# Mutating a minibinder against replication factor A protein 3

Replication factor A protein 3 is the small subunit of a complex that binds single-stranded DNA. The version used here comes from the rust fungi (Pucciniales), and the sequence may represent one domain of it.

Target sequence: MDAPTPRINSSMLPNYIGRVVRISGKLISLQTEAVIESTDGGQITVIVAPNSLIGSDTFLEIIGKVESDNTIREMDTCNFGENYDLQLAQAVVEITNNPMFVSKQHPCFDLS

Starting binder, 72 residues: NKFNLSIKIRPEKEDDKYFYFVLEIEVRNPGGTPISFDLEVTIPLKDVESEKDAEKIVEKMAKKIRKEFAKN

Folding the sequences together gives this model.
């Protein structure tokens, strides 16, 4: 895999339908599906995998496939406990997806 | 004060057009779970006289990244 799995937030979901992404968030509810609050404050519905580890901690990162503009299908989950900074996570999303920082380097692979 | 930020610059490779560097970045609030990620930066050989010169450009980019975290 030549590129890392992108870290995104709820506002970006429509642009990533069908793609595998990483989303950090705060667990809001867990029933048949999970709901998380993304780094931008928007809510995302998570289709929970069999034997998922969701529910252990307040903060988590989900690797999953975007199914719709508000839903991801869980592939893997990392639990972060109670001491995780969503504001820093949002800054990471902004930096890694900002054309000012990334496109200068990403088009710089060609620079023309 | 608000967070700890580590940026390490590592030369990765060189081909006939570019120097390739990786910025290894880790950010956290004190005592919290870190967020780690890498950024690949390419510098055209035609733009610099040496790998050292290329590394200086990458260091300027690292400074910009530090400023962006400080805004938040």
């Amino acid at each position: 895999m030549d590129a890392p799995t992108p870290r995104i937030n709820s506002s970006m979901l429509p642009n990533y339908i069908g793609r595998v992404v990483r989303i950090s968030g705060k667990l809001i509810s867990l029933q048949t599906e999970a709901v998380i609050e993304s780094t931008d404050g928007g809510q995302i519905t998570v289709i929970v995998a069999p034997n998922s580890l969701i529910g252990s901690d307040t903060f988590l990162e989900i690797i999953g496939k975007v199914e719709s503009d508000n839903t991801i299908r869980e592939m893997d989950t990392c639990n972060f406990g109670e001491n995780y900074d969503l504001q820093l996570a949002q800054a990471v999303v902004e930096i890694t997806n900002n054309p000012m920082f990334v496109s200068k380097q990403h088009p710089c692979f060609d620079l023309s | 004060n608000k967070f700890n930020l580590s940026i390490k610059i590592r030369p990765e490779k060189e081909d006939d057009k570019y120097f390739y560097f990786v910025l290894e970045i880790e950010v956290r609030n004190p005592g919290g779970t870190p967020i780690s990620f890498d950024l690949e930066v390419t510098i055209p050989l035609k733009d610099v006289e040496s790998e050292k010169d290329a590394e200086k450009i990458v260091e300027k980019m690292a400074k910009k990244i530090r400023k962006e975290f400080a805004k938040n």

The site is a target helix bearing Leu88, Ala89, Ala91, Val92, Ile95 and Thr96, flanked by loops that include Asn83, Tyr84, Asp85 and Phe101. The binder meets it with strands, loops and a helix. All structures and outcomes here are computational predictions, untested by experiment.

Each mutant is built on and compared with the template, the best design so far. Mutated residues always belong to the binder, and the residues they touch to the target.

## Methionine in place of Ile35, glutamine in place of Glu40

Both positions lie on the binder's third strand. Ile35 packs against the target's Tyr84, Leu88, Ala89 and Val92, while Glu40 has no steady partner. The calculation disfavors this mutant.

Gln40 reaches Leu111, but Met35 loses Leu88, and the binder's Thr33 gives up its hydrogen bonds and its contact with Tyr84. Either mutation could be responsible.

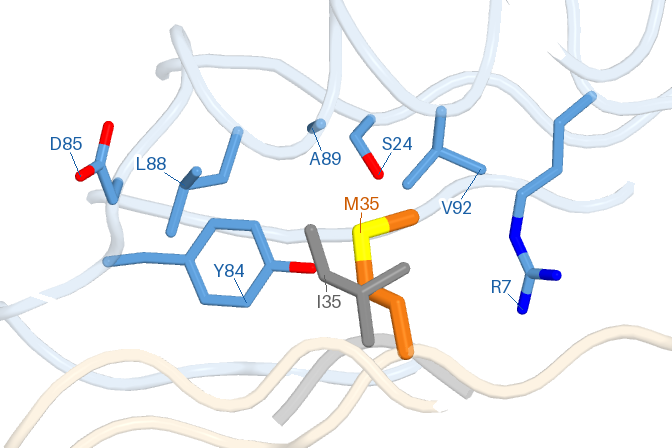
Methionine in place of Ile35 near target Tyr84, Leu88 and Val92, with the old side chain gray, the new one orange and target residues blue. The close-ups each come from a single predicted structure, whose polar contacts are dashed; the description keeps to bonds found in a majority of the models.

## Methionine in place of Ile35

Here only Ile35 changes, in its hydrophobic patch between Tyr84 and Val92. The mutant is expected to be a weaker binder.

Methionine again misses Leu88, now touching Arg7. The binder shifts, and its Gly31 loses a backbone hydrogen bond to Asn83. A flexible, unbranched chain probably fits this patch less well than isoleucine.

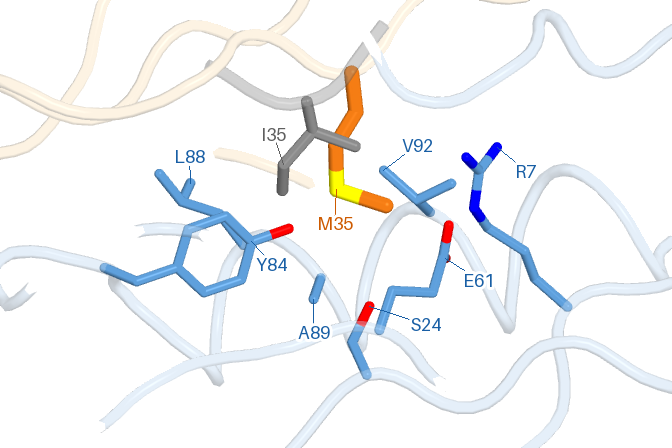
Methionine in place of Ile35, with target Arg7, Tyr84, Leu88, Ala89 and Val92.

## Valine in place of Ile35, tyrosine in place of Glu40

Ile35 is shortened by one carbon where it meets the target helix, and the unengaged Glu40 becomes aromatic. The pair is disfavored by the calculation.

The binder shifts, leaving Val35 against only Val92, while Tyr40 just grazes Phe101. Lost packing is a plausible cause, though the two effects are not separated.

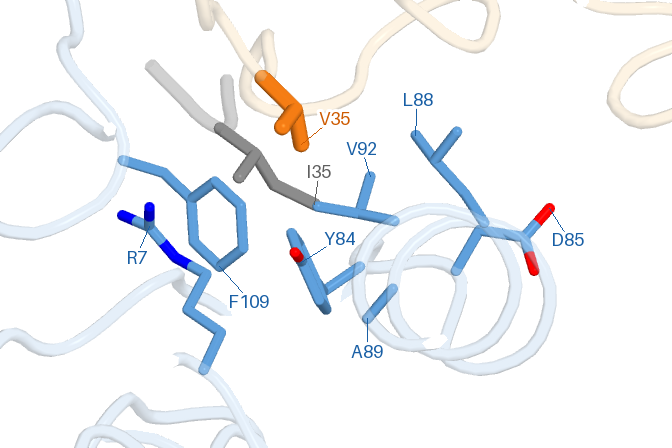
Valine in place of Ile35, with target Tyr84, Leu88, Ala89 and Val92.

## Lysine in place of Ile35, valine in place of Thr42

Ile35 sits against hydrophobic side chains, and Thr42, farther along the strand, brushes Gln105 and Cys108. A much weaker binder is expected.

The calculation finds no reliable placement on the target. Burying lysine's charge would be costly, but removing the threonine hydroxyl may also matter.

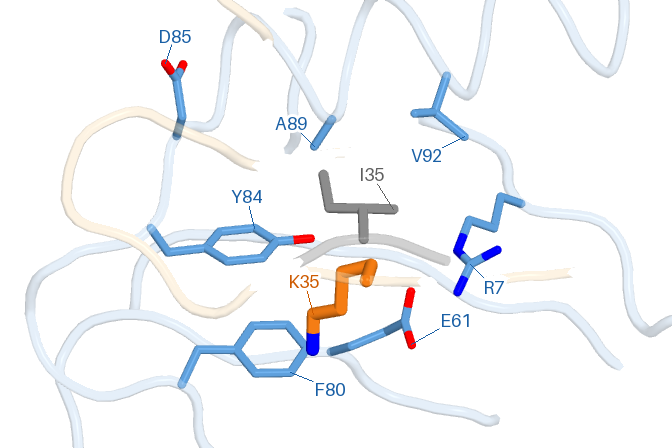
Lysine in place of Ile35, overlaid on the template's pose, with target Arg7, Tyr84, Ala89 and Val92.

## Valine in place of Leu39, arginine in place of Thr42

On the same strand, Leu39 lightly touches Ile95 and Thr96, and Thr42 lies at the edge of Gln105 and Cys108. The calculation strongly disfavors the mutant.

Again the binding arrangement is uncertain. This mutant and the previous one both replace Thr42, which suggests it matters, but neither changes it alone.

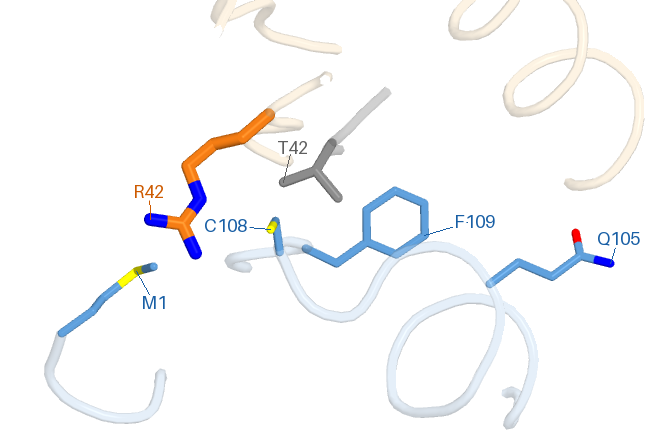
Arginine in place of Thr42, with target Met1, Gln105, Cys108 and Phe109.

## Glycine in place of Ile25, valine in place of Ile65

Ile25, on the second strand, has no steady target contact, and Ile65, on the binder's helix, only skims Ile95. This mutant is expected to be a stronger binder and becomes the template.

Val65 packs against Phe101, while Gly25 stays clear of the target. The binder's Thr33 trades a hydrogen bond to the Phe80 backbone for one to the Asn83 backbone. Smaller side chains may let the helix settle differently, but neither mutation can claim the gain alone.

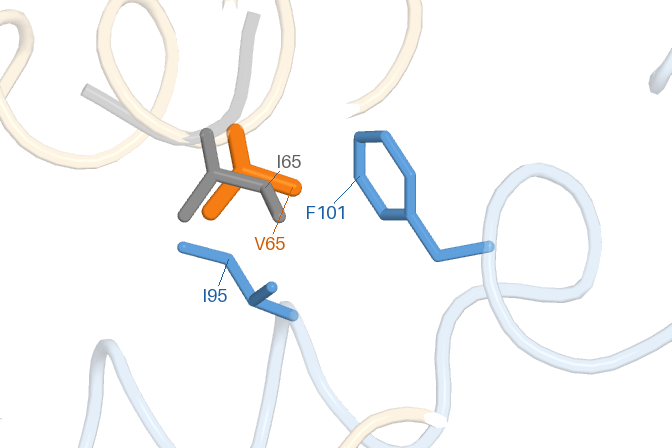
Valine in place of Ile65, with target Ile95 and Phe101.

## Leucine in place of Phe69

From the binder's helix, Phe69 covers Ala91, Val92 and Ile95. Leucine here is disfavored by the calculation.

It keeps Ala91 and Ile95 but loses Val92, and new contacts elsewhere do not compensate. The broader ring probably spans this face of the target helix better.

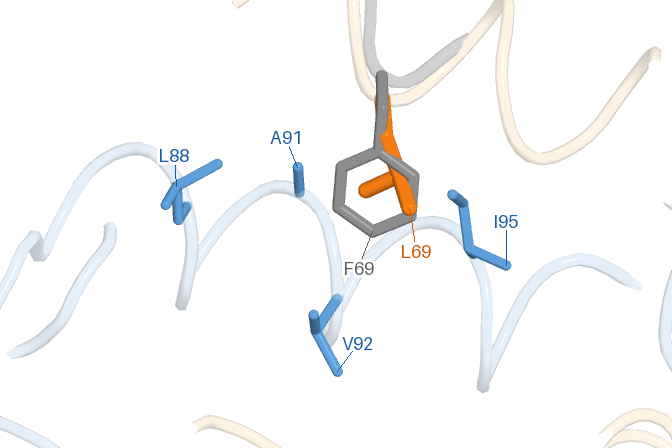
Leucine in place of Phe69, with target Leu88, Ala91, Val92 and Ile95.

## Tryptophan in place of Asn29, phenylalanine in place of Val65

Asn29, in a loop, hydrogen-bonds to Asp85, and Val65 rests on Phe101. With both enlarged, the design is expected to be a weaker binder.

Trp29 bonds to Asn83 and packs against Tyr84, Asp85 and Leu88, while Phe65 adds Ile95 and Thr96. However, the binder's Thr33 loses its bonds to Asn83, and its Val27 leaves Leu88. The added bulk may displace contacts worth more than those it creates.

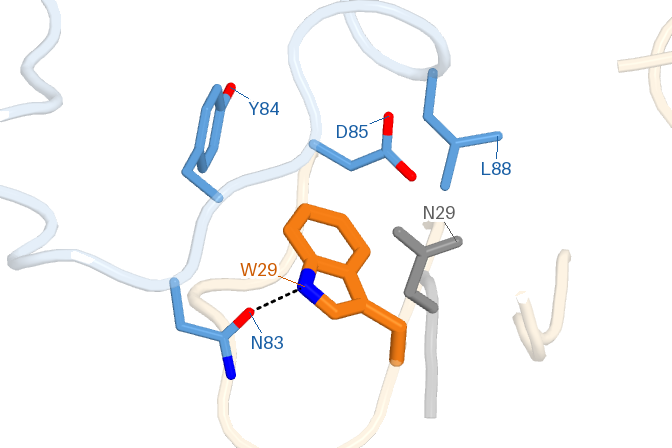
Tryptophan in place of Asn29, with target Asn83, Tyr84, Asp85 and Leu88.

## Proline in place of Leu39, glutamine in place of Glu68

In the current template, Leu39 packs against Thr96 and Phe101, and the helix residue Glu68 against Ile95 and Phe101. The calculation shows no real preference, so the template stays.

Pro39 makes no steady contact. Gln68 leaves Phe101 but bonds to Glu94, and the binder's Thr42 bonds to the Ser103 backbone. Gains and losses may cancel.

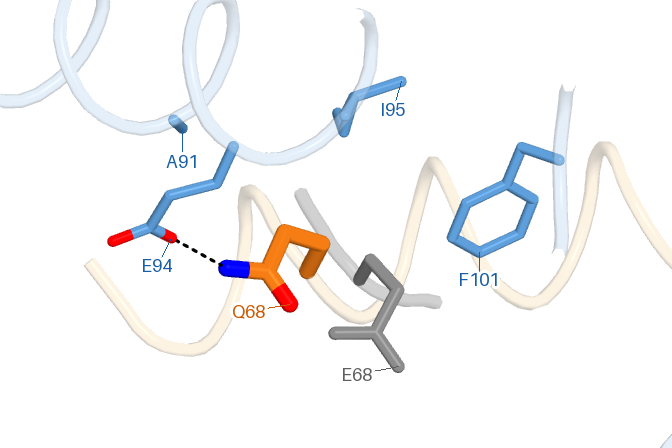
Glutamine in place of Glu68, with target Glu94, Ile95 and Phe101.

## Histidine in place of Pro44

Pro44, on the third strand, makes only glancing contact with Lys104. Predicted binding is essentially unchanged, and the mutation is not kept.

Histidine touches Gln105 just as lightly, so the position seems peripheral.

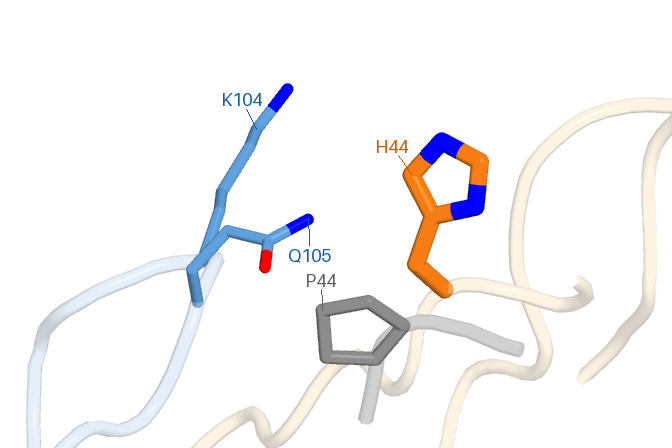
Histidine in place of Pro44, with target Lys104 and Gln105.

## Alanine in place of Val27, arginine in place of Lys64

Val27, on the second strand, touches Leu88, and Lys64, on the helix, lies against Phe101 and Leu111. The calculation favors this mutant, which becomes the template.

Ala27 keeps Leu88, and Arg64 packs against Met100 and Phe101. The binder's Phe3 gains Asp85 and Gln87, and its Phe37 gains Ile95, although Thr33 loses a backbone bond to Asn83. Alanine may allow a closer approach and arginine may offer a broader packing surface, but their contributions are not separated.

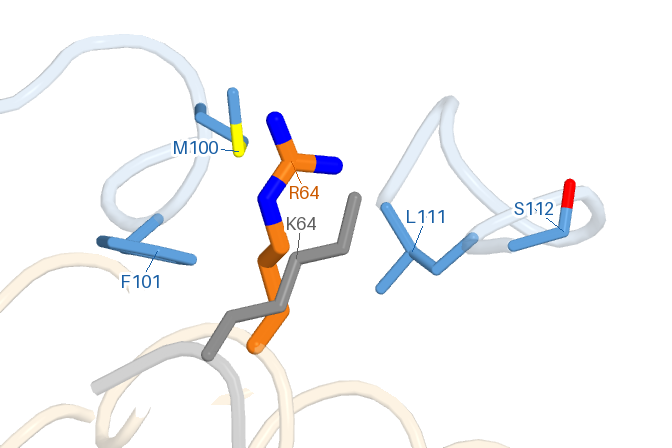
Arginine in place of Lys64, with target Met100, Phe101 and Leu111.

## Tyrosine in place of Arg64

Arg64 lies along the target loop at Met100 and Phe101. With tyrosine, a weaker binder is expected.

The ring packs against Ile95 and Met100 and bonds to Asn98, but loses Phe101, as does the binder's Glu68. A long, flexible chain may follow this loop better than a rigid ring.

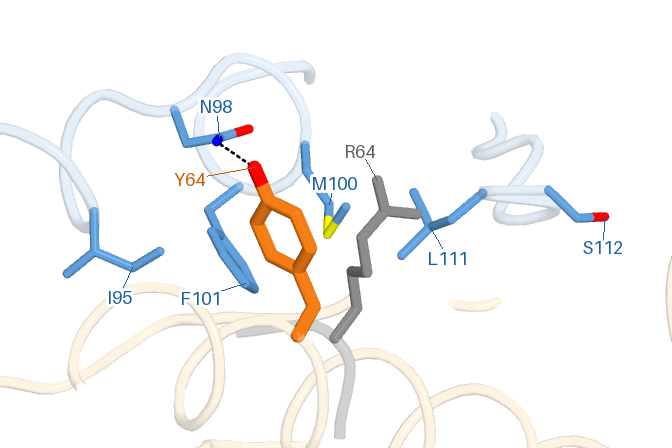
Tyrosine in place of Arg64, with target Ile95, Asn98, Met100 and Phe101.

## Valine in place of Ile35

Ile35 still contacts Tyr84, Leu88, Ala89 and Val92, and this time valine is the only change. The mutant is strongly disfavored by the calculation.

Valine touches the same residues, so the contacts do not explain the drop. It may simply fill the space less completely.

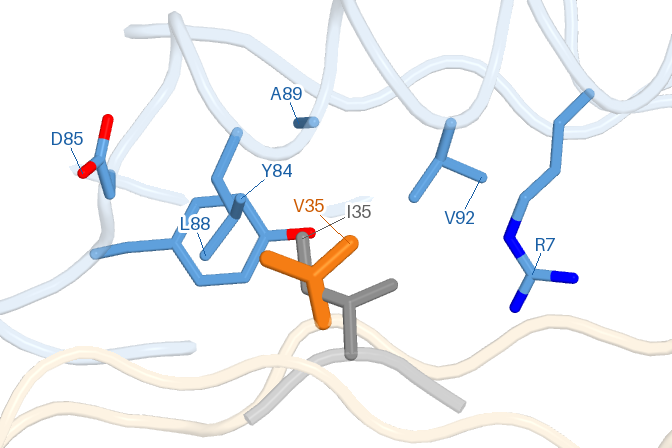
Valine in place of Ile35, with target Arg7, Tyr84, Leu88, Ala89 and Val92.

## Histidine in place of Phe3, valine in place of Lys60

Phe3, in a loop, packs against Asp85, Gln87, Leu88 and Ala91, whereas Lys60, on the helix, hardly reaches Leu111. This design is expected to be a far weaker binder.

His3 retains only Leu88, and Val60 has no steady partner. The smaller, more polar ring is the likelier cause, though valine could also destabilize the helix.

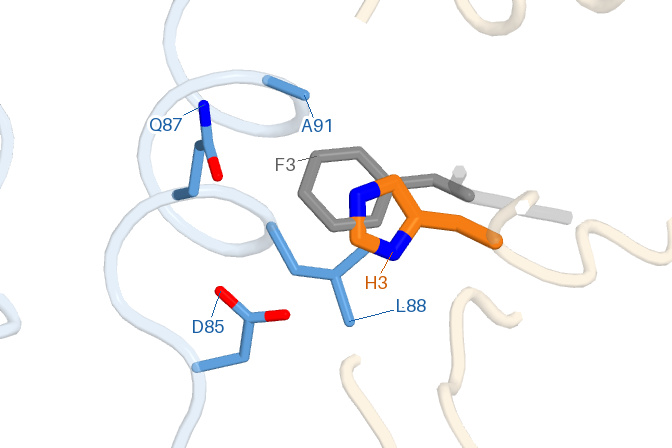
Histidine in place of Phe3, with target Asp85, Gln87, Leu88 and Ala91.

## Phenylalanine in place of Gly32

Gly32, in the loop before the third strand, only brushes Asn83. Phenylalanine is favored by the calculation and joins the template.

The ring packs against Asn83, Tyr84 and Asp85, and the binder's Thr33 regains its backbone bond to Asn83. This single mutation appears to cover unused surface while supporting the neighboring hydrogen bonds.

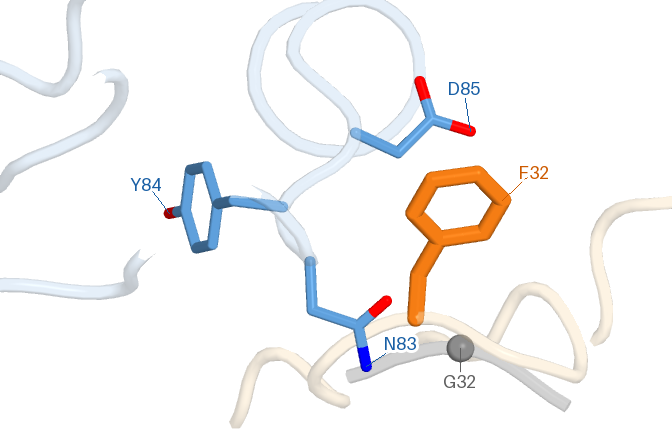
Phenylalanine in place of Gly32, with target Asn83, Tyr84 and Asp85.

## Tyrosine in place of Glu40, lysine in place of Asp47

Glu40 now touches Met1, while Asp47, in a loop, has no steady contact. The mutant is expected to bind about as well as the template, which is retained.

Tyr40 adds Pro4 and Lys47 grazes His106, but the binder's Glu12 loses Met1. These exchanges at the rim seem to matter little.

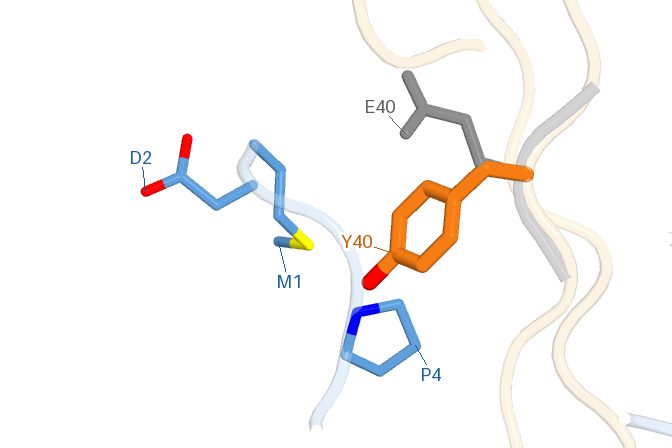
Tyrosine in place of Glu40, with target Met1, Asp2 and Pro4.

## The resulting design

The best design carries Gly25, Ala27, Phe32, Arg64 and Val65. It has a confidently predicted interface and is expected to be a much stronger binder than the starting design.

Final sequence: NKFNLSIKIRPEKEDDKYFYFVLEGEARNPGFTPISFDLEVTIPLKDVESEKDAEKIVEKMAKRVRKEFAKN

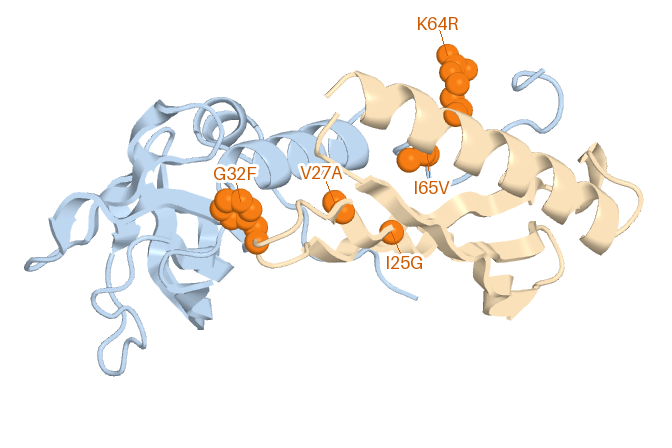
The final complex, with the target pale blue, the binder pale orange and the side chains that differ from the start as orange spheres.

## What this target wants from a binder

The predictions favor close hydrophobic packing along the target helix from Leu88 to Thr96. The binder's Ile35 is preferred over both methionine and valine, and its Phe69 over leucine. Phe37 packs on the same helix, as does Phe3, which seems worth keeping on less direct evidence.

At the target's Asn83 to Asp85 loop, the predictions favor an aromatic ring at binder position 32, beside hydrogen bonds from Asn29 and Thr33. Near the target's Met100 and Phe101, they favor arginine over tyrosine at binder position 64. Small residues at 25, 27 and 65 also belong to favored mutants, though only as parts of pairs.

Paired mutations suggest avoiding a charge at 35, extra bulk at 29 and 65 together, and replacement of Thr42, which finally hydrogen-bonds to the target backbone from Lys104 to His106. The changes tried at rim positions 44 and 47 bring no predicted gain.